The target was a DUF1893 domain-containing protein from Thermotoga.

Target sequence, possibly a single domain of the protein: MEKNLLRSALKIFEKKDLSLLAYSGRSIFESKDSGLKPVVELFKRFDNLEGSLVIDKMVGKAAASFLLKMKPDHIHAKVISKPALKLMNEYGQSFSYDEKIPFVLGKDGKSMCPFEKLVLEMDDPEEIIRIVLSKFTSL

Starting minibinder sequence: MSDRPDPGQSLAEVRRYFDRYARRFRRLAADPGRRFDERMLDQATALAAAILATGDPELYWHFLVLHVEIGRAVSPEMAERVGRRFRAVARAAD

Here is the predicted structure of the unmutated complex.
């Protein structure tokens, strides 16, 4: 992973208050949307992200499953959950993070995020992707 | 454009080179018979190195964005060549 690329991308990510940024040298994707919507949109738009850097504000197990399928060169998570970290390690994904948490919390900041809870006991990223996509009404 | 920045220049000087380069690049992208010559590729390479030497991450990002968003209009082949040059410069700076 190129250190100057990550530093520059992180600066812009923070300045623009983004939730997701992907840079491949040929394309740039940016989003401020909350929840899983940005990573699902990225997944629908691109067949793969080889050669790219992805920065995500919050990487839970569901988000990790989508990102793993796209095979980016590196993922930087501002915050990563332990279930997501385990999954990243199992698949040998290059990643970094600022903070680690037990699991992704919902909007109340106390209870588990519904999507994290939904996929917590699942082992297969492809199955996780299928069940998460089934929950988006505009699929 | 024969003018080339070098890594010893100030941020203000490098930013002025970037502005001139960006204007030329935008004119190239608007030209129906557009070509991206080797001199402009060399200039882009030198500018990338000078920007990295300033340590300004925002200027480097704006430089990258310029080449993604406008470079695709010039040619996919040239965008790939520029990208390879930028990665080589960045690795050398690490």

All structures and effects on binding described here were computed predictions rather than measurements.

The first round introduced D6S, H62D and E80D, which together were predicted to be helpful. On the binder's fourth helix, Asp80 formed a salt bridge with target Arg26, whereas Glu80 had made no lasting contact. Binder Arg87 also gained a salt bridge to target Asp73 and a hydrogen bond to the backbone of target Gly51. Positions 6 and 62 stayed unengaged, making Asp80 a plausible but unproven source of the gain. This variant became the working design.

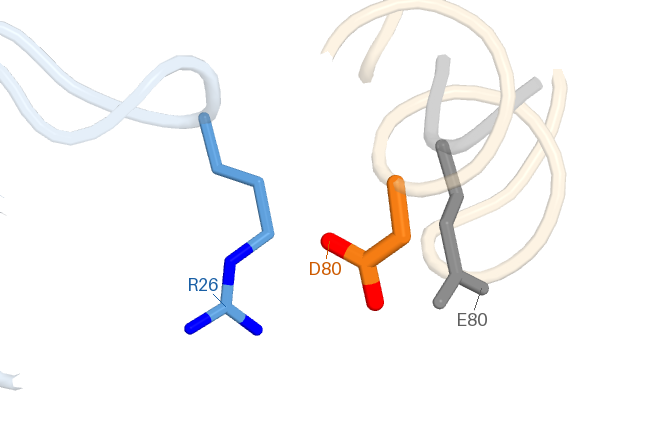
E80D beside target Arg26, with the old side chain in gray, the new one in orange and the target in blue. In every panel, a dashed line is a polar contact in that particular model; only those that persist from model to model count as bonds in the text.

In round two, E58D scored far below the working design. Glu58, on the third helix, had rested against target Lys11 and paired with target Lys15, but the variant could not be placed reliably. Aspartate keeps the charge and is one methylene shorter, which suggested that reach mattered here.

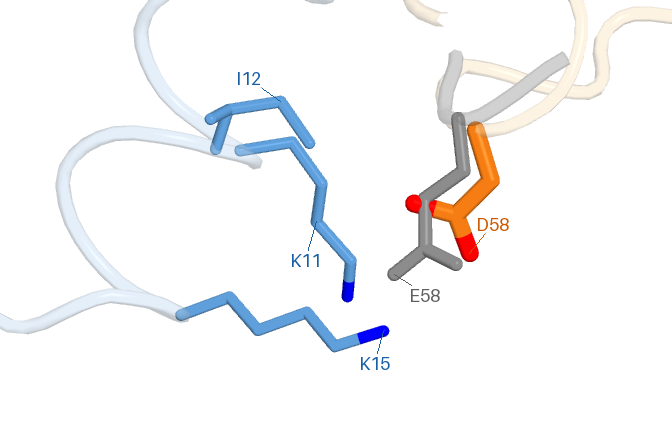
E58D overlaid on the earlier pose, with target Lys11, Ile12 and Lys15.

Round three combined L64Y, V68A and R87D, and predicted affinity was much lower. Binder Leu64 had contacted target Tyr23, binder Val68 had covered target Arg26 through Ile28, and binder Arg87 had paired with target Asp73. No dependable complex emerged, so added bulk, lost hydrophobic surface and charge reversal all remained possible causes.

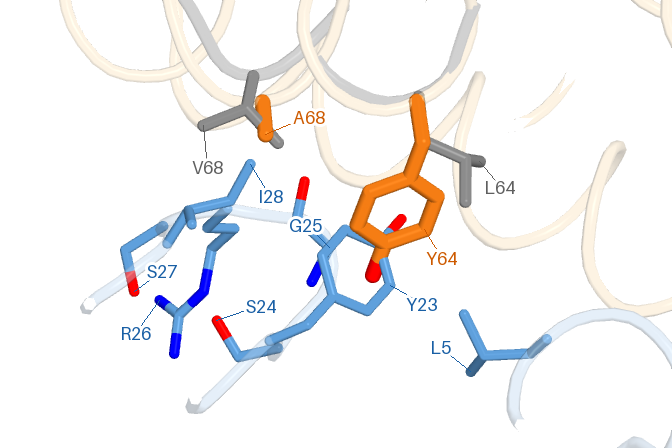
V68A and L64Y superimposed on the earlier pose, with target Leu5 and Tyr23 through Ile28.

W61M, tested alone in round four, was predicted to be severely damaging. From the third helix, Trp61 had spanned Ser8, Ala9 and Ile12 on a target helix and Leu21, Tyr23 and Ile28 on the target's strands. With methionine, the binding mode became uncertain. A slender, flexible side chain probably could not replace the broad indole ring on this largely hydrophobic patch.

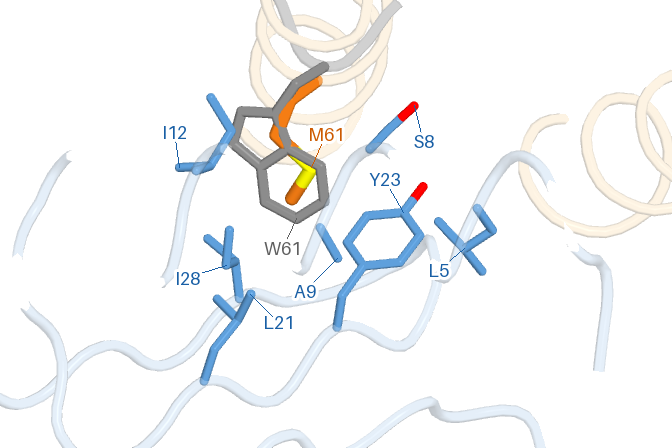
W61M among target Leu5, Ser8, Ala9, Ile12, Leu21, Tyr23 and Ile28.

The fifth round's mutation, R87H, was predicted to be harmful. Arg87 had reached from the fourth helix to target Glu2, Gly51 and Asp73, and histidine kept none of these contacts. Binder Arg91 also lost its salt bridge to target Glu2, and binder Asp94 released target Lys3. Being shorter and mostly neutral, histidine seemed a poorer partner for the acidic target residues nearby.

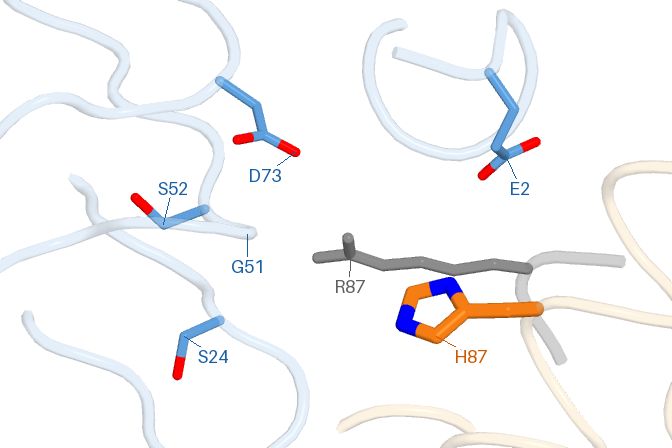
R87H with target Glu2, Ser24, Gly51, Ser52 and Asp73.

With P57H in round six, predicted affinity was lower. Both residues lay against target Arg7, Ser8 and Lys11, and a hydrogen bond to Ser8 was present in each case, so the contacts did not readily explain the loss. Proline's rigidity may have suited this position near the start of the binder's third helix.

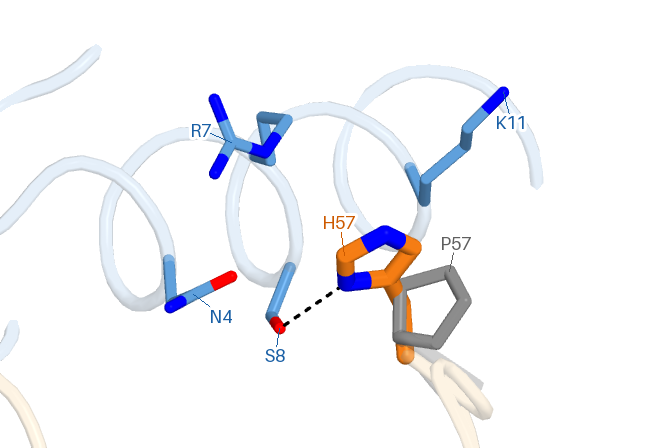
P57H next to target Asn4, Arg7, Ser8 and Lys11.

Round seven brought together L52F, Y60V and R87D, a set predicted to be very harmful. Binder Phe52 retained leucine's contact with target Asn4, and binder Val60 met target Ser8, where tyrosine had only grazed the surface. Binder Asp87 lost all of arginine's contacts, while binder Ala90 and Arg91 disengaged from target Glu2 and binder Asp94 lost its hydrogen bond to target Lys3. The resemblance to R87H suggested a loosened fourth helix, although the other mutations could have contributed.

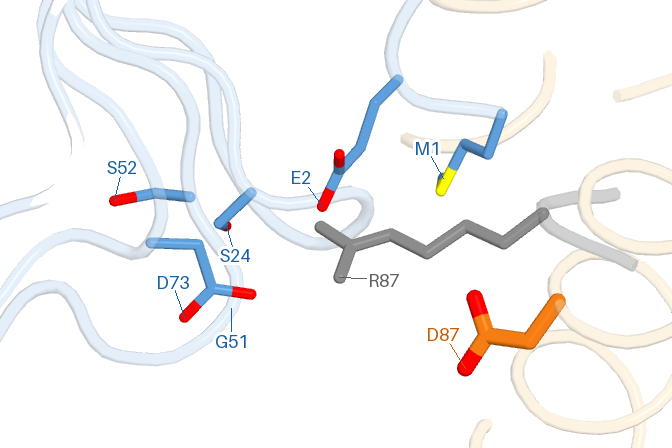
R87D with target Met1, Glu2, Ser24, Gly51, Ser52 and Asp73.

The pairing of L52A and L64Y in round eight scored far below the working design. Leu52, on the second helix, had touched target Asn4, and Leu64, on the third, had touched target Tyr23. The variant had no well-defined placement. Both variants carrying Tyr64 had fared badly, consistent with crowding by the larger ring, but neither isolated that mutation.

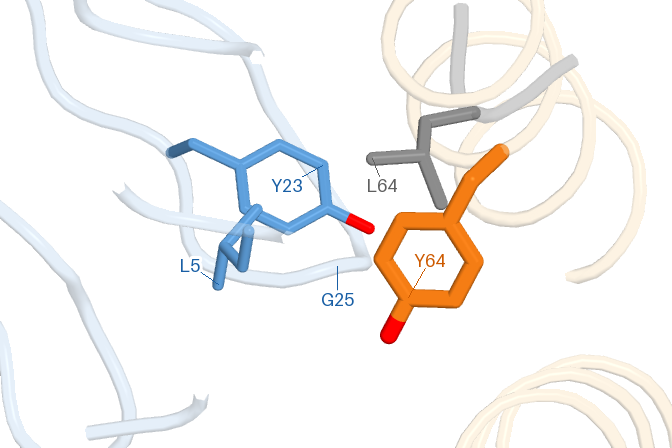
L64Y overlaid on the earlier pose, beside target Leu5, Tyr23 and Gly25.

In round nine, P57W and V68W were jointly predicted to be highly damaging. The binder's compact Pro57 and Val68 had fitted against the target's helix and its Arg26 to Ile28 segment, respectively. With tryptophan at both sites, no convincing arrangement was found, perhaps because one or both lacked room for it.

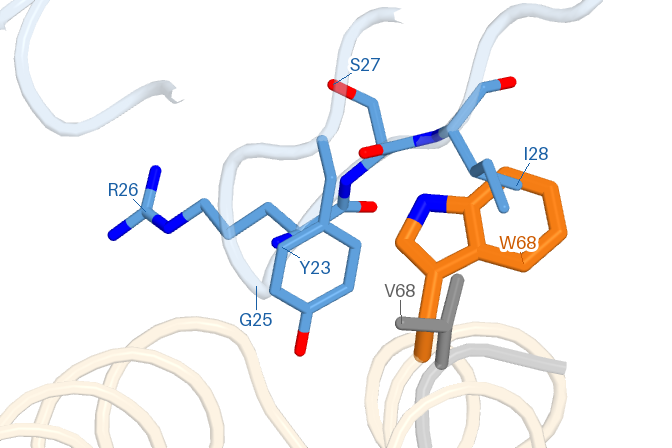
V68W with target Tyr23 and Gly25 through Ile28.

Round ten tested E58R, for which predicted affinity was far lower. The mutation put a positive charge where glutamate had faced target Lys11 and Lys15, and the binder's position became uncertain. Repulsion was a likely cause. Taken with E58D, the result suggested that this site needed both negative charge and sufficient length.

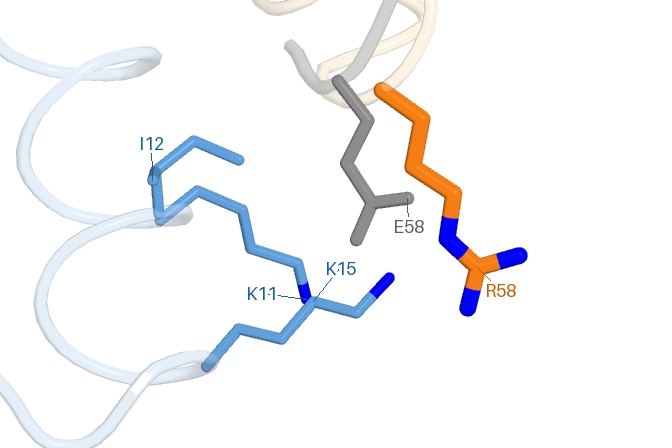
E58R superimposed on the earlier pose, near target Lys11, Ile12 and Lys15.

A48M and D62E, made together in round eleven, were predicted to be strongly advantageous. Neither position, on the second and third helices respectively, held a persistent target contact before or after. Elsewhere, binder Tyr60 gained packing and a hydrogen bond with target Glu2, while binder Trp61 lost target Ile28 and binder Arg87 lost its bonds to target Gly51 and Asp73. These exchanges did not clearly account for so large a gain. An indirect effect was possible, since glutamate favors helices more than aspartate does and methionine can alter internal packing. Both mutations entered the working design.

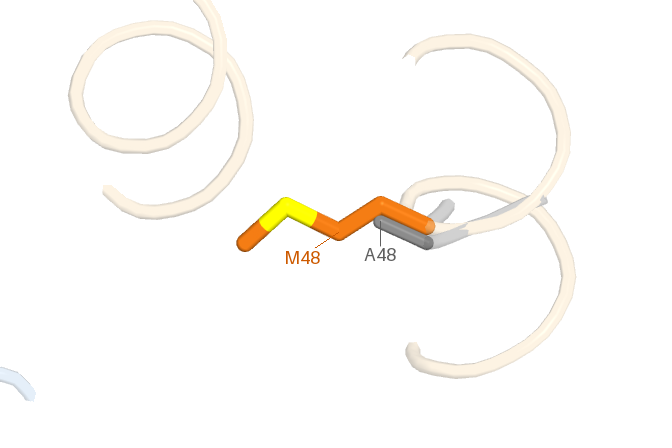
A48M, with no target residue close enough to be drawn.

Round twelve made E62N, V68P and D80E, and the variant scored below the new working design. Binder Pro68 kept target Gly25 and Arg26 but gave up valine's contacts with target Tyr23, Ser27 and Ile28. Binder Glu80 lacked the salt bridge to target Arg26, as at the start, and binder Glu58 slipped away from target Lys11. Position 62 remained unengaged. Reduced packing, helix distortion by proline or the missing ion pair could each have been responsible.

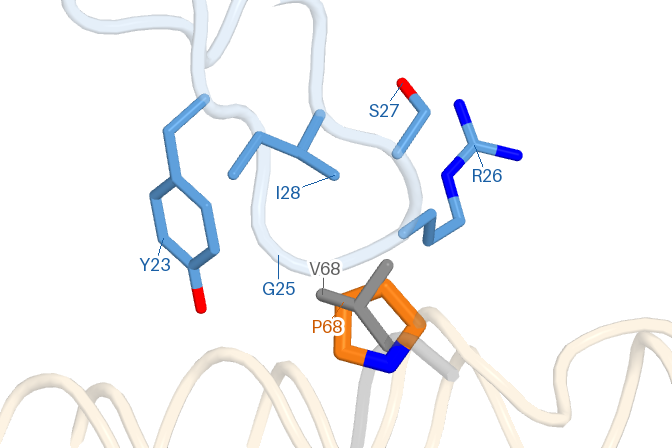
V68P beside target Tyr23 and Gly25 through Ile28.

After G71H in round thirteen, predicted affinity was higher. Glycine had made no stable contact from this site on the third helix, whereas histidine lay against target Arg26. New contacts also joined binder Tyr60 to target Ser8 and binder His67 to target Gly25, and a backbone hydrogen bond linked binder Leu64 with target Tyr23. Histidine probably extended the interface, and replacing a flexible glycine may also have steadied the helix. The mutation was carried forward.

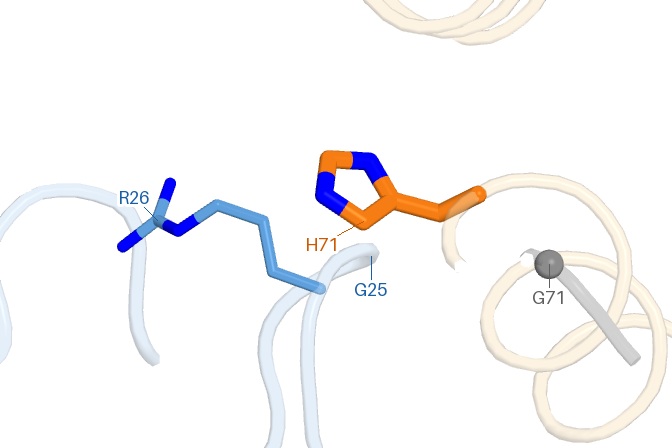
G71H with target Gly25 and Arg26.

The fourteenth round paired E58Q with L64V and was predicted to be severely harmful. Glutamine lacked the charge that binder Glu58 had offered target Lys15, and valine had less reach than binder Leu64, which had contacted target Leu5 and Tyr23. The complex could not be modelled with confidence, and the two effects could not be separated.

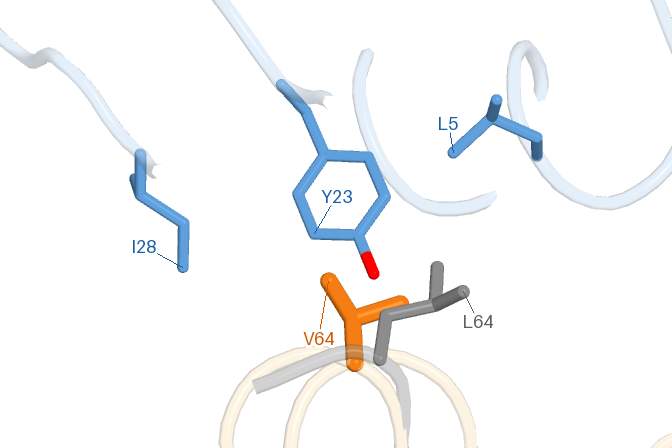
L64V overlaid on the earlier pose, with target Leu5, Tyr23 and Ile28.

H67K, in round fifteen, scored far below the working design. Binder His67 had sat against Gly25 in a target loop, but lysine found no lasting partner. The binder shifted on the target, and its Val68 lost contact with target Ser27. A flat, mostly neutral ring may have suited this loop better than a long cation close to target Arg26.

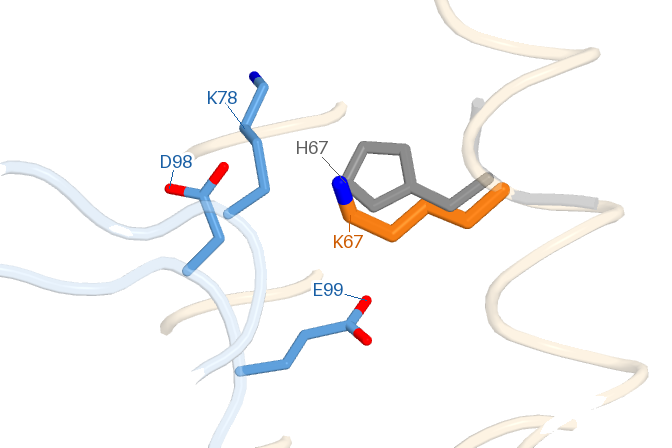
H67K, with the earlier binder laid onto the new pose and target Lys78, Asp98 and Glu99 drawn.

Round sixteen introduced Y60F and D94Y, which were predicted to be strongly damaging. Without a hydroxyl group, binder Phe60 lost the hydrogen bond to target Glu2, along with packing against target Glu2 and Ser8, and kept only target Asn4. Binder Pro57 also stopped packing against target Arg7. At the binder's C terminus, Tyr94 still hydrogen-bonded to the target backbone, now at Glu2 as well as Lys3. The contacts therefore pointed toward Y60F, although it was not tested alone.

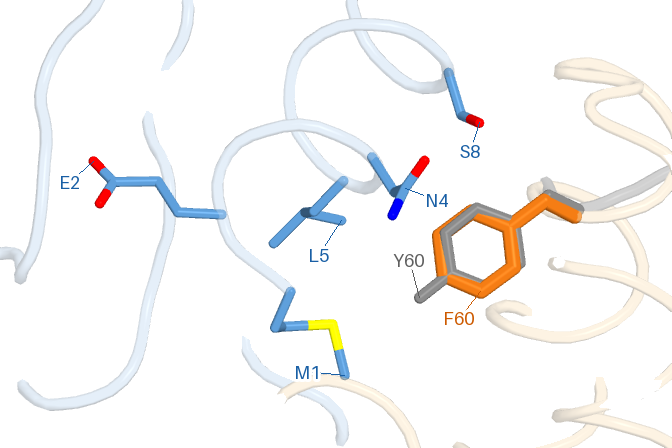
Y60F among target Met1, Glu2, Asn4, Leu5 and Ser8.

The best design overall was the working design from round thirteen, whose predicted affinity was far higher than that of the starting binder and whose interface was modelled with confidence. It carried D6S, A48M, H62E (by way of aspartate), G71H and E80D.

Final sequence: MSDRPSPGQSLAEVRRYFDRYARRFRRLAADPGRRFDERMLDQATALMAAILATGDPELYWEFLVLHVEIHRAVSPEMADRVGRRFRAVARAAD

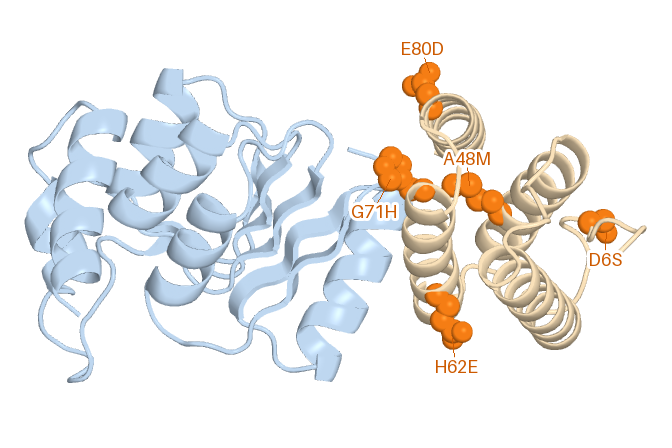
The final complex, with the target in pale blue, the binder in pale orange and side chains that differ from the start as orange spheres.

Taken together, the predictions favored a binder whose third helix carried the interface. Single mutations supported a broad aromatic Trp61 on the hydrophobic patch between the target's helix and strands, a long acidic Glu58 facing target Lys11 and Lys15, a compact Pro57, and histidines at binder positions 67 and 71 against target Gly25 and Arg26. Combined mutations gave less direct support to the binder's aliphatic Leu64 and Val68 around target Tyr23, the hydroxyl of its Tyr60 toward target Glu2, and its Asp80 opposite target Arg26. Away from the contacts, binder Met48 and Glu62 were favored as a pair. Arginine was preferred to histidine at binder position 87, although its bonds to target Gly51 and Asp73 later proved dispensable. The predictions disfavored shortening the acid or reversing the charge at binder position 58, exchanging the indole at 61 for methionine, and placing lysine at 67, and every variant that changed the size or shape of binder residue 64 or 68 scored below the working design.